Student: A lone tryptophan sits in a loop of the site on this target, a DUF2750 domain-containing protein from Bacillaceae.

The target reads: MNKIEIEKTMQMEPRKRYEYFIKKIVDFEEVWSLSNEKGWVTSKASDGSLMLHFWPTKEHAKLCAIKEWENSTPESIDLEDFVGNWLPGMLNDGVSISIFYNNIDSITLPINKIMEDIEEELENY

The starting 63-residue minibinder reads: QDEKTLYIEIEGDLDKANNEEYMAYLEELLEEILDPDTSYRVYVDFYNEDGESIQRVLEIYPR

Folding the sequences together gives this model.
């Protein structure tokens, strides 16, 4: 992946990064997160609920492995597993989802909306 | 060095999270009211009635 392209997409507005995320994960059939020896990297939403983080590519996730996440590494999740197990499980458990954090901000949408957007994008294939 | 975490929720226009003049104003307000000797990591959640949100991260350093 071109480093300039990665940096350019990291600077996009959150809604545009979300659109890129949906297209990219459907195109490559994978989603990325960060993991360490204790499991998947998490944080807290403002209401105290657990928040999980997802990126469109390995490189985007790696750029966020800084500070408290310095010792984490990117790991991929098959799109089929993401849609079939992760998203429904997170919805059932009240887990918040962070899409394409760029060290400045991230966007969260209702998980049902994310599932609909993925299904809609899949209709193009 | 100890860093405190704050959460701020702002209902309304999510585009404020990308408005640098607004964010600079908010940061100035926080610097005026927060302990000048403490570092803060501030999570600012802009949210709407549709369940969408944008979380912006601010770092406030001691003065």
């Amino acid at each position: 992946m071109n480093k300039i392209e990665i940096e350019k997409t990291m600077q996009m507005e959150p809604r545009k990064r979300y659109e890129y995320f949906i297209k990219k994960i459907v195109d490559f059939e994978e989603v990325w997160s960060l993991s360490n020896e204790k499991g998947w990297v998490t944080s807290k939403a403002s209401d105290g609920s657990l928040m999980l983080h997802f990126w469109p590519t390995k490189e985007h996730a790696k750029l966020c492995a800084i500070k408290e996440w310095e010792n984490s590494t990117p790991e991929s999740i098959d799109l089929e597993d993401f849609v079939g197990n992760w998203l429904p499980g997170m919805l059932n458990d009240g887990v918040s989802i962070s899409i394409f954090y760029n060290n400045i901000d991230s966007i969260t949408l209702p998980i049902n909306k994310i599932m609909e957007d993925i299904e809609e994008e899949l209709e193009n294939y | 060095q100890d860093e405190k975490t704050l959460y701020i929720e702002i209902e309304g226009d999510l585009d404020k999270a990308n408005n640098e003049e607004y964010m600079a104003y908010l940061e100035e307000l926080l610097e005026e009211i927060l302990d000048p000797d403490t570092s803060y990591r501030v999570y600012v959640d802009f949210y709407n009635e549709d369940g969408e949100s944008i979380q912006r991260v601010l770092e406030i350093y001691p003065r």

How do they meet?

Tutor: The binder's third strand pairs, backbone to backbone, with target I104, S106 and T108. Your tryptophan, target W69, follows K67 and E68, which form salt bridges to the binder. All structures and outcomes here are computed rather than measured, and may be mistaken.

Student: With R56K and V57L, is binding tightened or loosened?

Tutor: Neither, by prediction, so the start remains the running best. On the third strand, K56 gains a salt bridge to target D105 but stops touching I104, while L57 loses valine's contact with target Y101. Gains and losses may cancel.

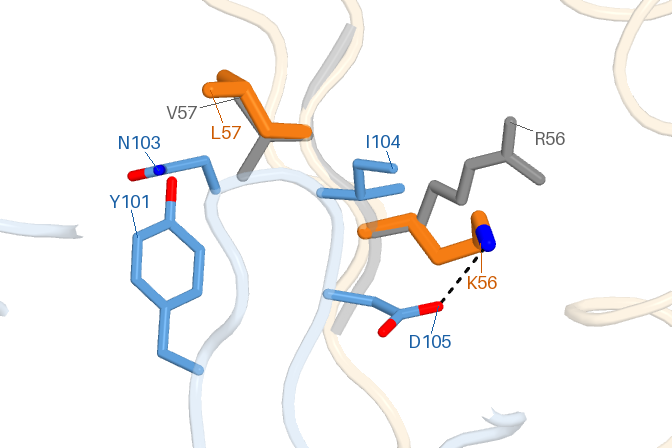
R56K and V57L near target Y101, I104 and D105, with old side chains gray, new ones orange and target residues blue. Throughout, dashed lines are the polar contacts of just the one model drawn; the description keeps to bonds found in a majority of the models.

Student: Would a design with N18Y and D45H outcompete the running best?

Tutor: No, it is predicted to lose badly. Binder N18, in the first helix, rests against target E13, and D45, on the second strand, hydrogen-bonds to target S46. The variant has no reliable placement, so contacts cannot explain the loss.

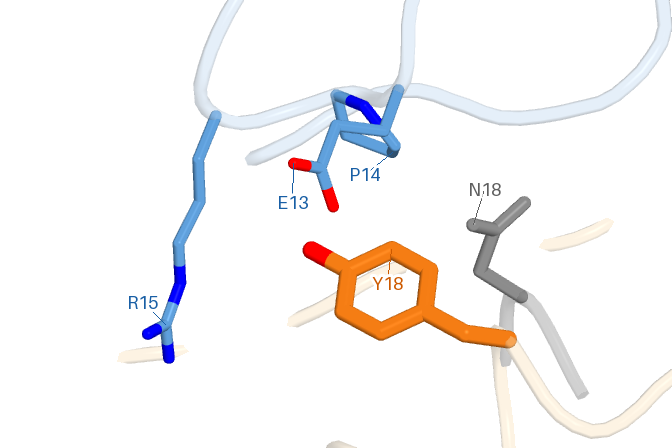
N18Y near target E13, P14 and R15.

Student: Does I54Q make a better or a worse binder?

Tutor: A far worse one, as modelled. The third strand's isoleucine lies against target P14, D105 and I107, whereas the glutamine design finds no convincing fit. A polar amide probably suits this largely greasy patch poorly.

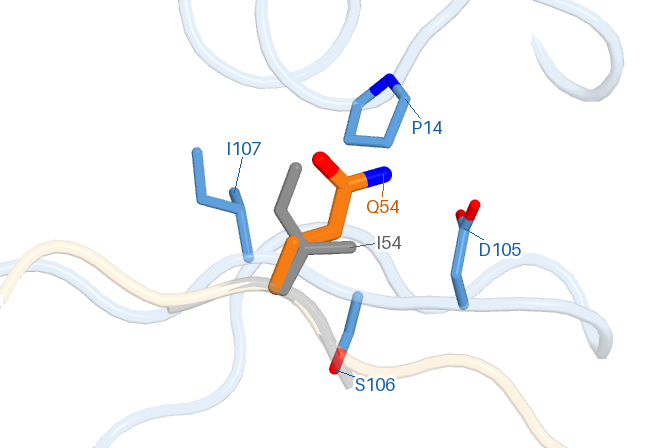
I54Q, laid onto the earlier design's pose, near target P14, D105 and I107.

Student: What do E9D and R56K do to affinity?

Tutor: Predicted affinity increases, and both edits enter the running best. On the first strand, the shorter D9 keeps the hydrogen bond to target S46 without the packing. K56 again pairs with target D105, a plausible gain, though neither edit is tested alone.

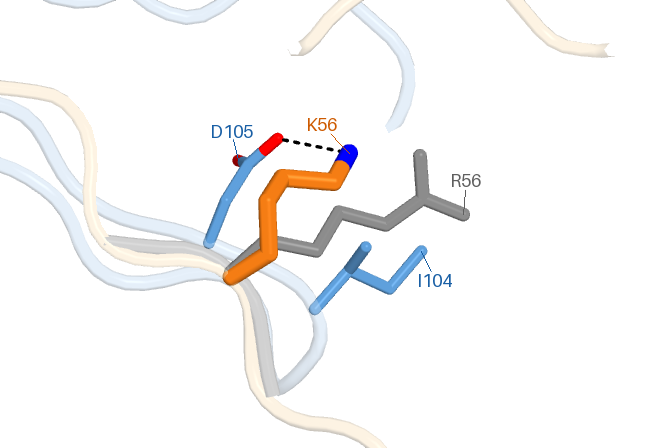
R56K near target I104 and D105.

Student: Which way does affinity move with I33L?

Tutor: It is expected to stay put, and the edit is dropped. Neither side chain at this second-helix position touches the target consistently.

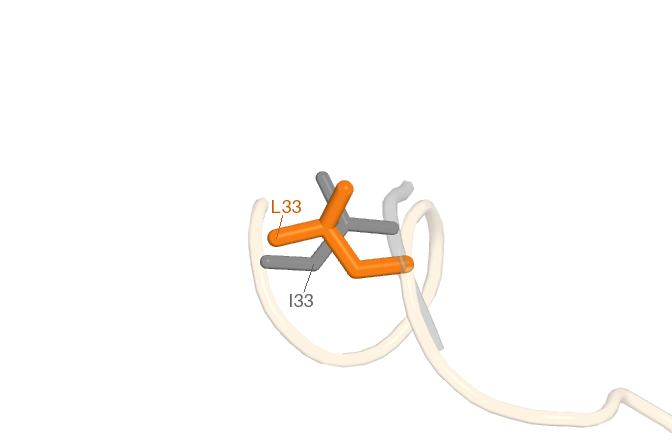
I33L, with no target residue close enough to draw.

Student: Would Q55R count as affinity-maturing?

Tutor: Yes, predicted affinity rises greatly, making this the running best. Arginine keeps glutamine's backbone pairing with target S106, and also lies against M51 and hydrogen-bonds to the K44 backbone. Its long stem and polar tip apparently outweigh the lost hydrogen bond between binder D45 and target S46.

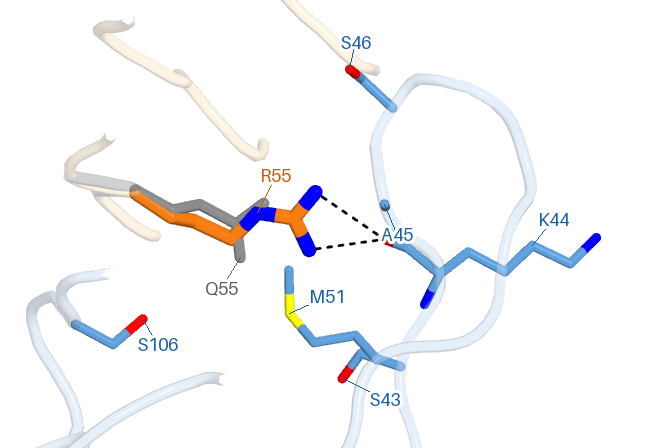
Q55R near target K44, M51 and S106.

Student: Do R55L and Y61R tighten or loosen binding?

Tutor: They loosen it sharply in the prediction. Leucine retains the strand pairing but gives up target K44 and M51, and binder Y7 and D9 let go of target S46. Loop residue 61 loses only a glancing touch on target K67, so R55L is the likelier cause.

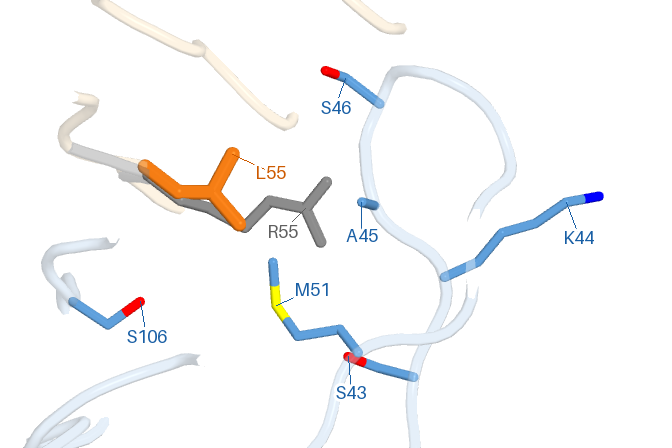
R55L near target K44, S46 and M51.

Student: Would L14W with R55I beat the running best?

Tutor: No, it is expected to fall far behind, with no trustworthy bound arrangement. Isoleucine cannot supply arginine's side-chain hydrogen bond to target K44. However, first-helix L14, which only grazes target R15, also grows much bulkier, so either edit could contribute.

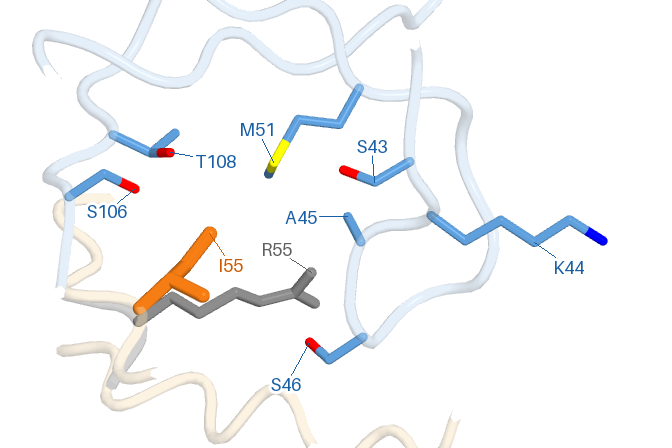
R55I near target K44, M51 and S106.

Student: Is the binder better or worse with N18D and Y43W?

Tutor: Much worse, by prediction. D18 replaces a neutral contact with a negative charge near target E13 and D105, suggesting repulsion. On the second strand, residue 43 goes from brushing target S43 to leaning on Y101, while binder V57 shifts its packing from Y101 to I104. That rearrangement may also cost something.

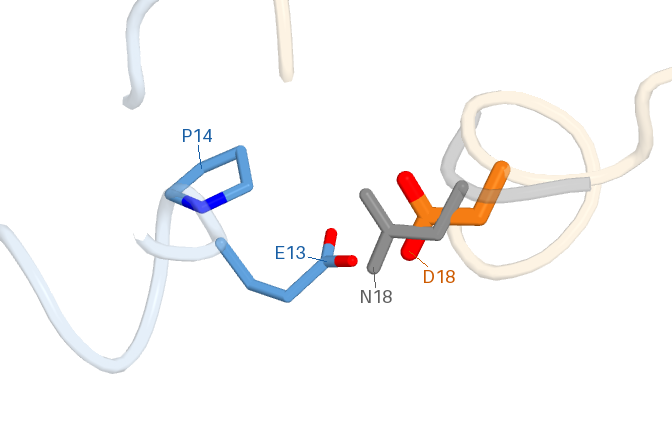
N18D near target E13 and P14.

Student: How does R55Y affect affinity?

Tutor: Computed affinity decreases steeply, and no dependable complex emerges. A rigid ring presumably cannot follow arginine's path past target M51 to the K44 backbone.

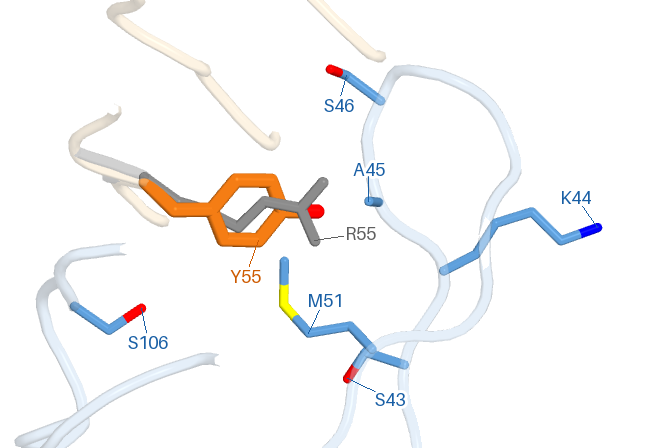
R55Y near target K44, M51 and S106.

Student: Where does affinity go with R55K?

Tutor: Far downward, as modelled. Lysine preserves the charge, the strand pairing and the contact with target M51, yet misses the K44 backbone. Binder I54 also slips off target I107. Positive charge alone seems insufficient, which points to the reach and hydrogen bonding of arginine's guanidinium group.

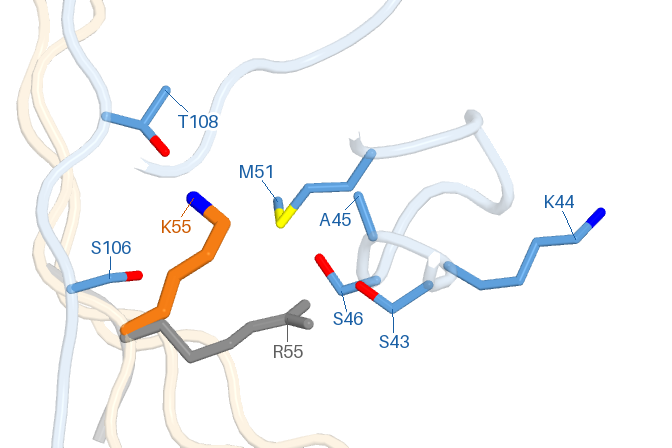
R55K near target K44, M51 and S106.

Student: Do R41F and E59R mature affinity?

Tutor: No, they erode predicted affinity. Second-strand R41 and third-strand E59 form salt bridges with target E68 and K67, respectively. F41 merely rests on E68, while R59 takes over that bridge but sits beside the positive K67, probably a poorer match of charges.

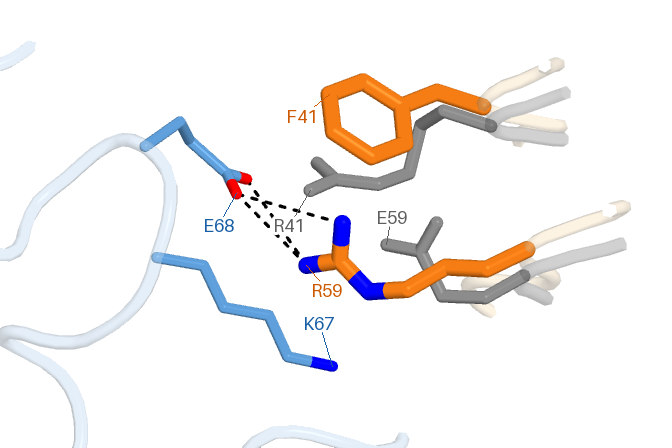
E59R and R41F near target K67 and E68.

Student: Is binding tighter or looser with R55L and V57R?

Tutor: Much looser, in the model. R57 keeps valine's contact with target Y101 and bridges to E68, though it approaches the like-charged K67. L55 again forfeits target K44 and M51, and binder Y7, N18 and I54 lose packing. The new bridge apparently cannot compensate.

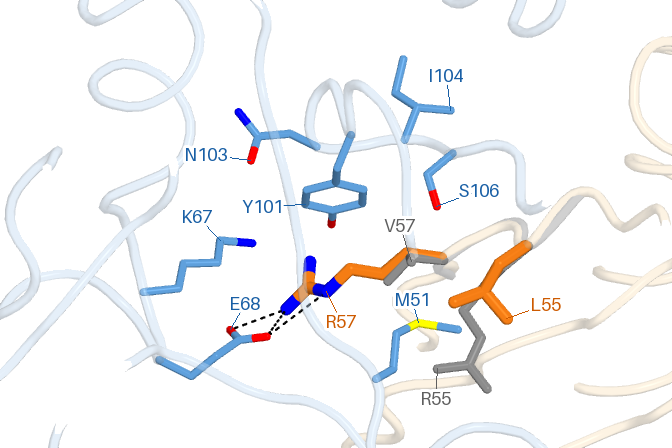
R55L and V57R near target M51, K67, E68 and Y101.

Student: Could D45E with K56S outcompete the running best?

Tutor: No, it is predicted to lose heavily, and its placement is uncertain. Serine cannot form lysine's salt bridge to target D105, which may matter. Binder D45 only skims target S46, but lengthening it could also be responsible.

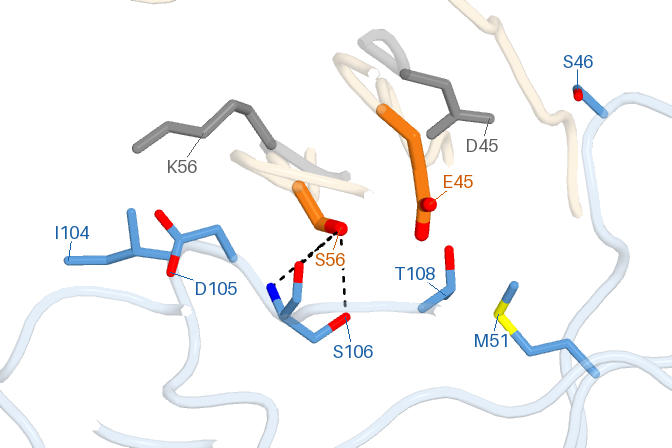
K56S and D45E near target S46 and D105.

Student: Do R55M and K56V improve or worsen the binder?

Tutor: They worsen predicted binding greatly. Methionine keeps only the backbone bond to target S106, and valine touches target D105 without pairing charges. Hydrophobic side chains seem poor substitutes for this basic pair, though their effects are not separated.

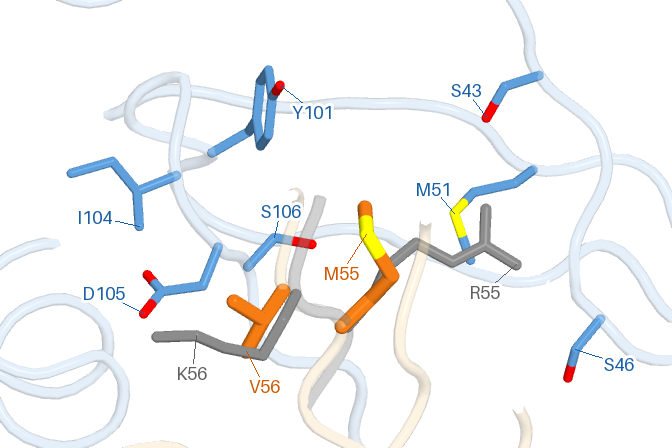
R55M and K56V near target M51, D105 and S106.

Student: What is the effect of E52K on affinity?

Tutor: A large computed decrease. Third-strand E52 bridges to target R15 and lies against L109, while the lysine design has no credible docked position. Reversing the charge likely turns attraction to R15 into repulsion.

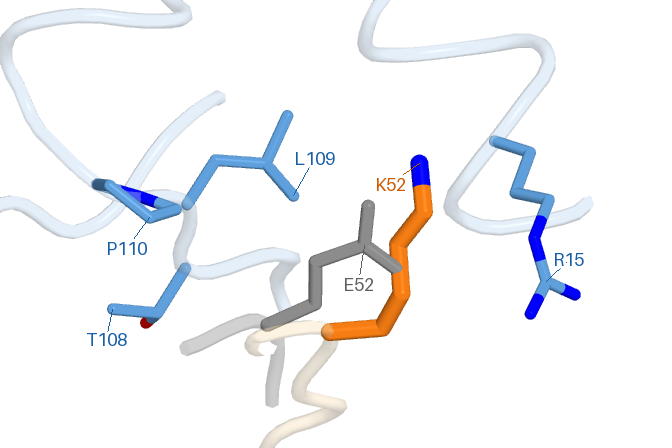
E52K near target R15 and L109.

Student: In which direction do N18V and V57W move affinity?

Tutor: Upward, by prediction, and both join the running best. V18 keeps target E13 and adds P14. W57 retains target Y101 and the I104 backbone bond, spreads against H53, W69, I104 and D105, and hydrogen-bonds to S106. The broad indole plausibly fills space that valine leaves empty, but either edit may supply the gain.

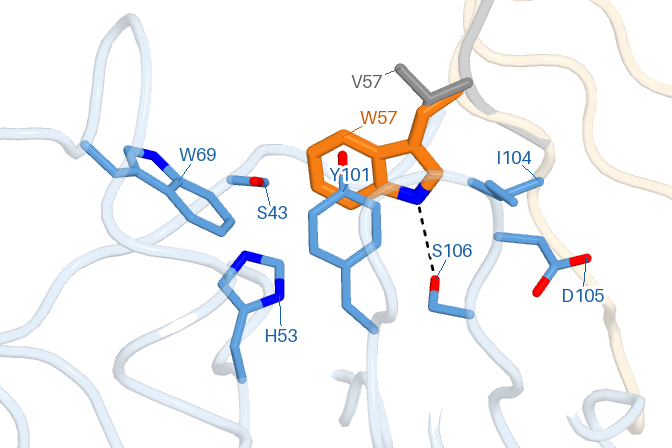
V57W near target H53, W69, Y101 and S106.

Student: Are I54F and W57L an affinity-maturing pair?

Tutor: No, modelled affinity erodes severely. F54 keeps target P14 and I107 and adds R15, but L57 holds only the backbone bond to target I104. Losing the indole's packing is the likelier cause, although phenylalanine is not tested alone.

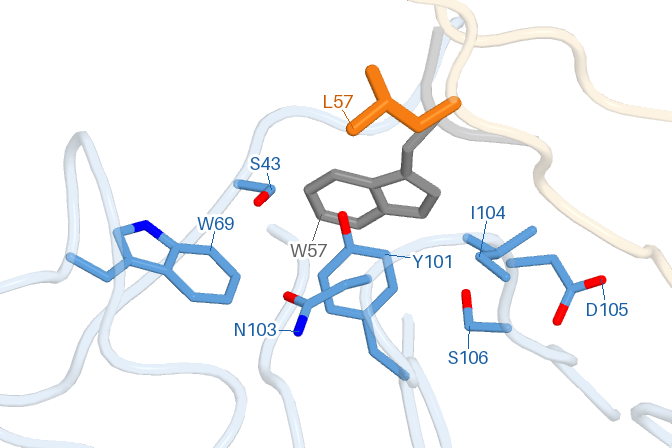
W57L near target W69, Y101 and I104.

Student: Which design is best overall?

Tutor: The one carrying E9D, N18V, Q55R, R56K and V57W. It is predicted to bind far better than the start, with a confidently modelled interface.

It reads: QDEKTLYIDIEGDLDKAVNEEYMAYLEELLEEILDPDTSYRVYVDFYNEDGESIRKWLEIYPR

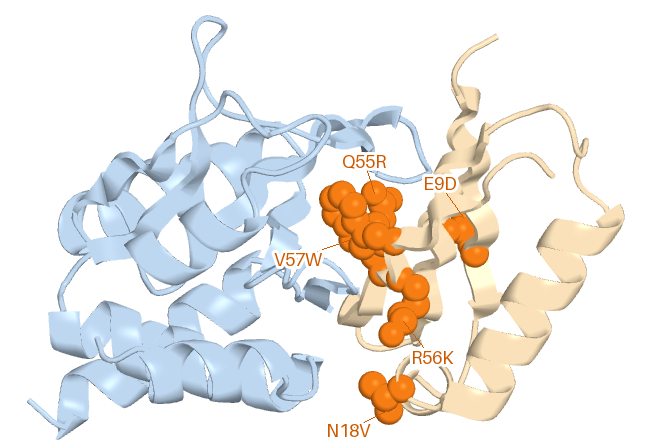
The final complex, with the target pale blue, the binder pale orange and side chains that differ from the start as orange spheres.

Student: What does this target want from a binder?

Tutor: The predictions favor a strand paired with target I104, S106 and T108. Along it, they prefer hydrophobic I54 against target P14 and I107, arginine at 55 reaching past target M51 to the K44 backbone, lysine at 56 facing target D105, and tryptophan at 57 among target H53, W69 and Y101. Glutamate is preferred to lysine at 52, although in the final model it only packs against target L109.

Around that strand, they favor binder Y7 and D9 at target S46, neutral V18 by target E13 and P14, and R41 opposite target E68. The choices at 9, 18, 41, 56 and 57 rest on paired edits, so they are less certain. The predictions argue against replacing binder R55, even with lysine, putting a polar amide at 54, or setting like charges beside target E13, R15 or K67.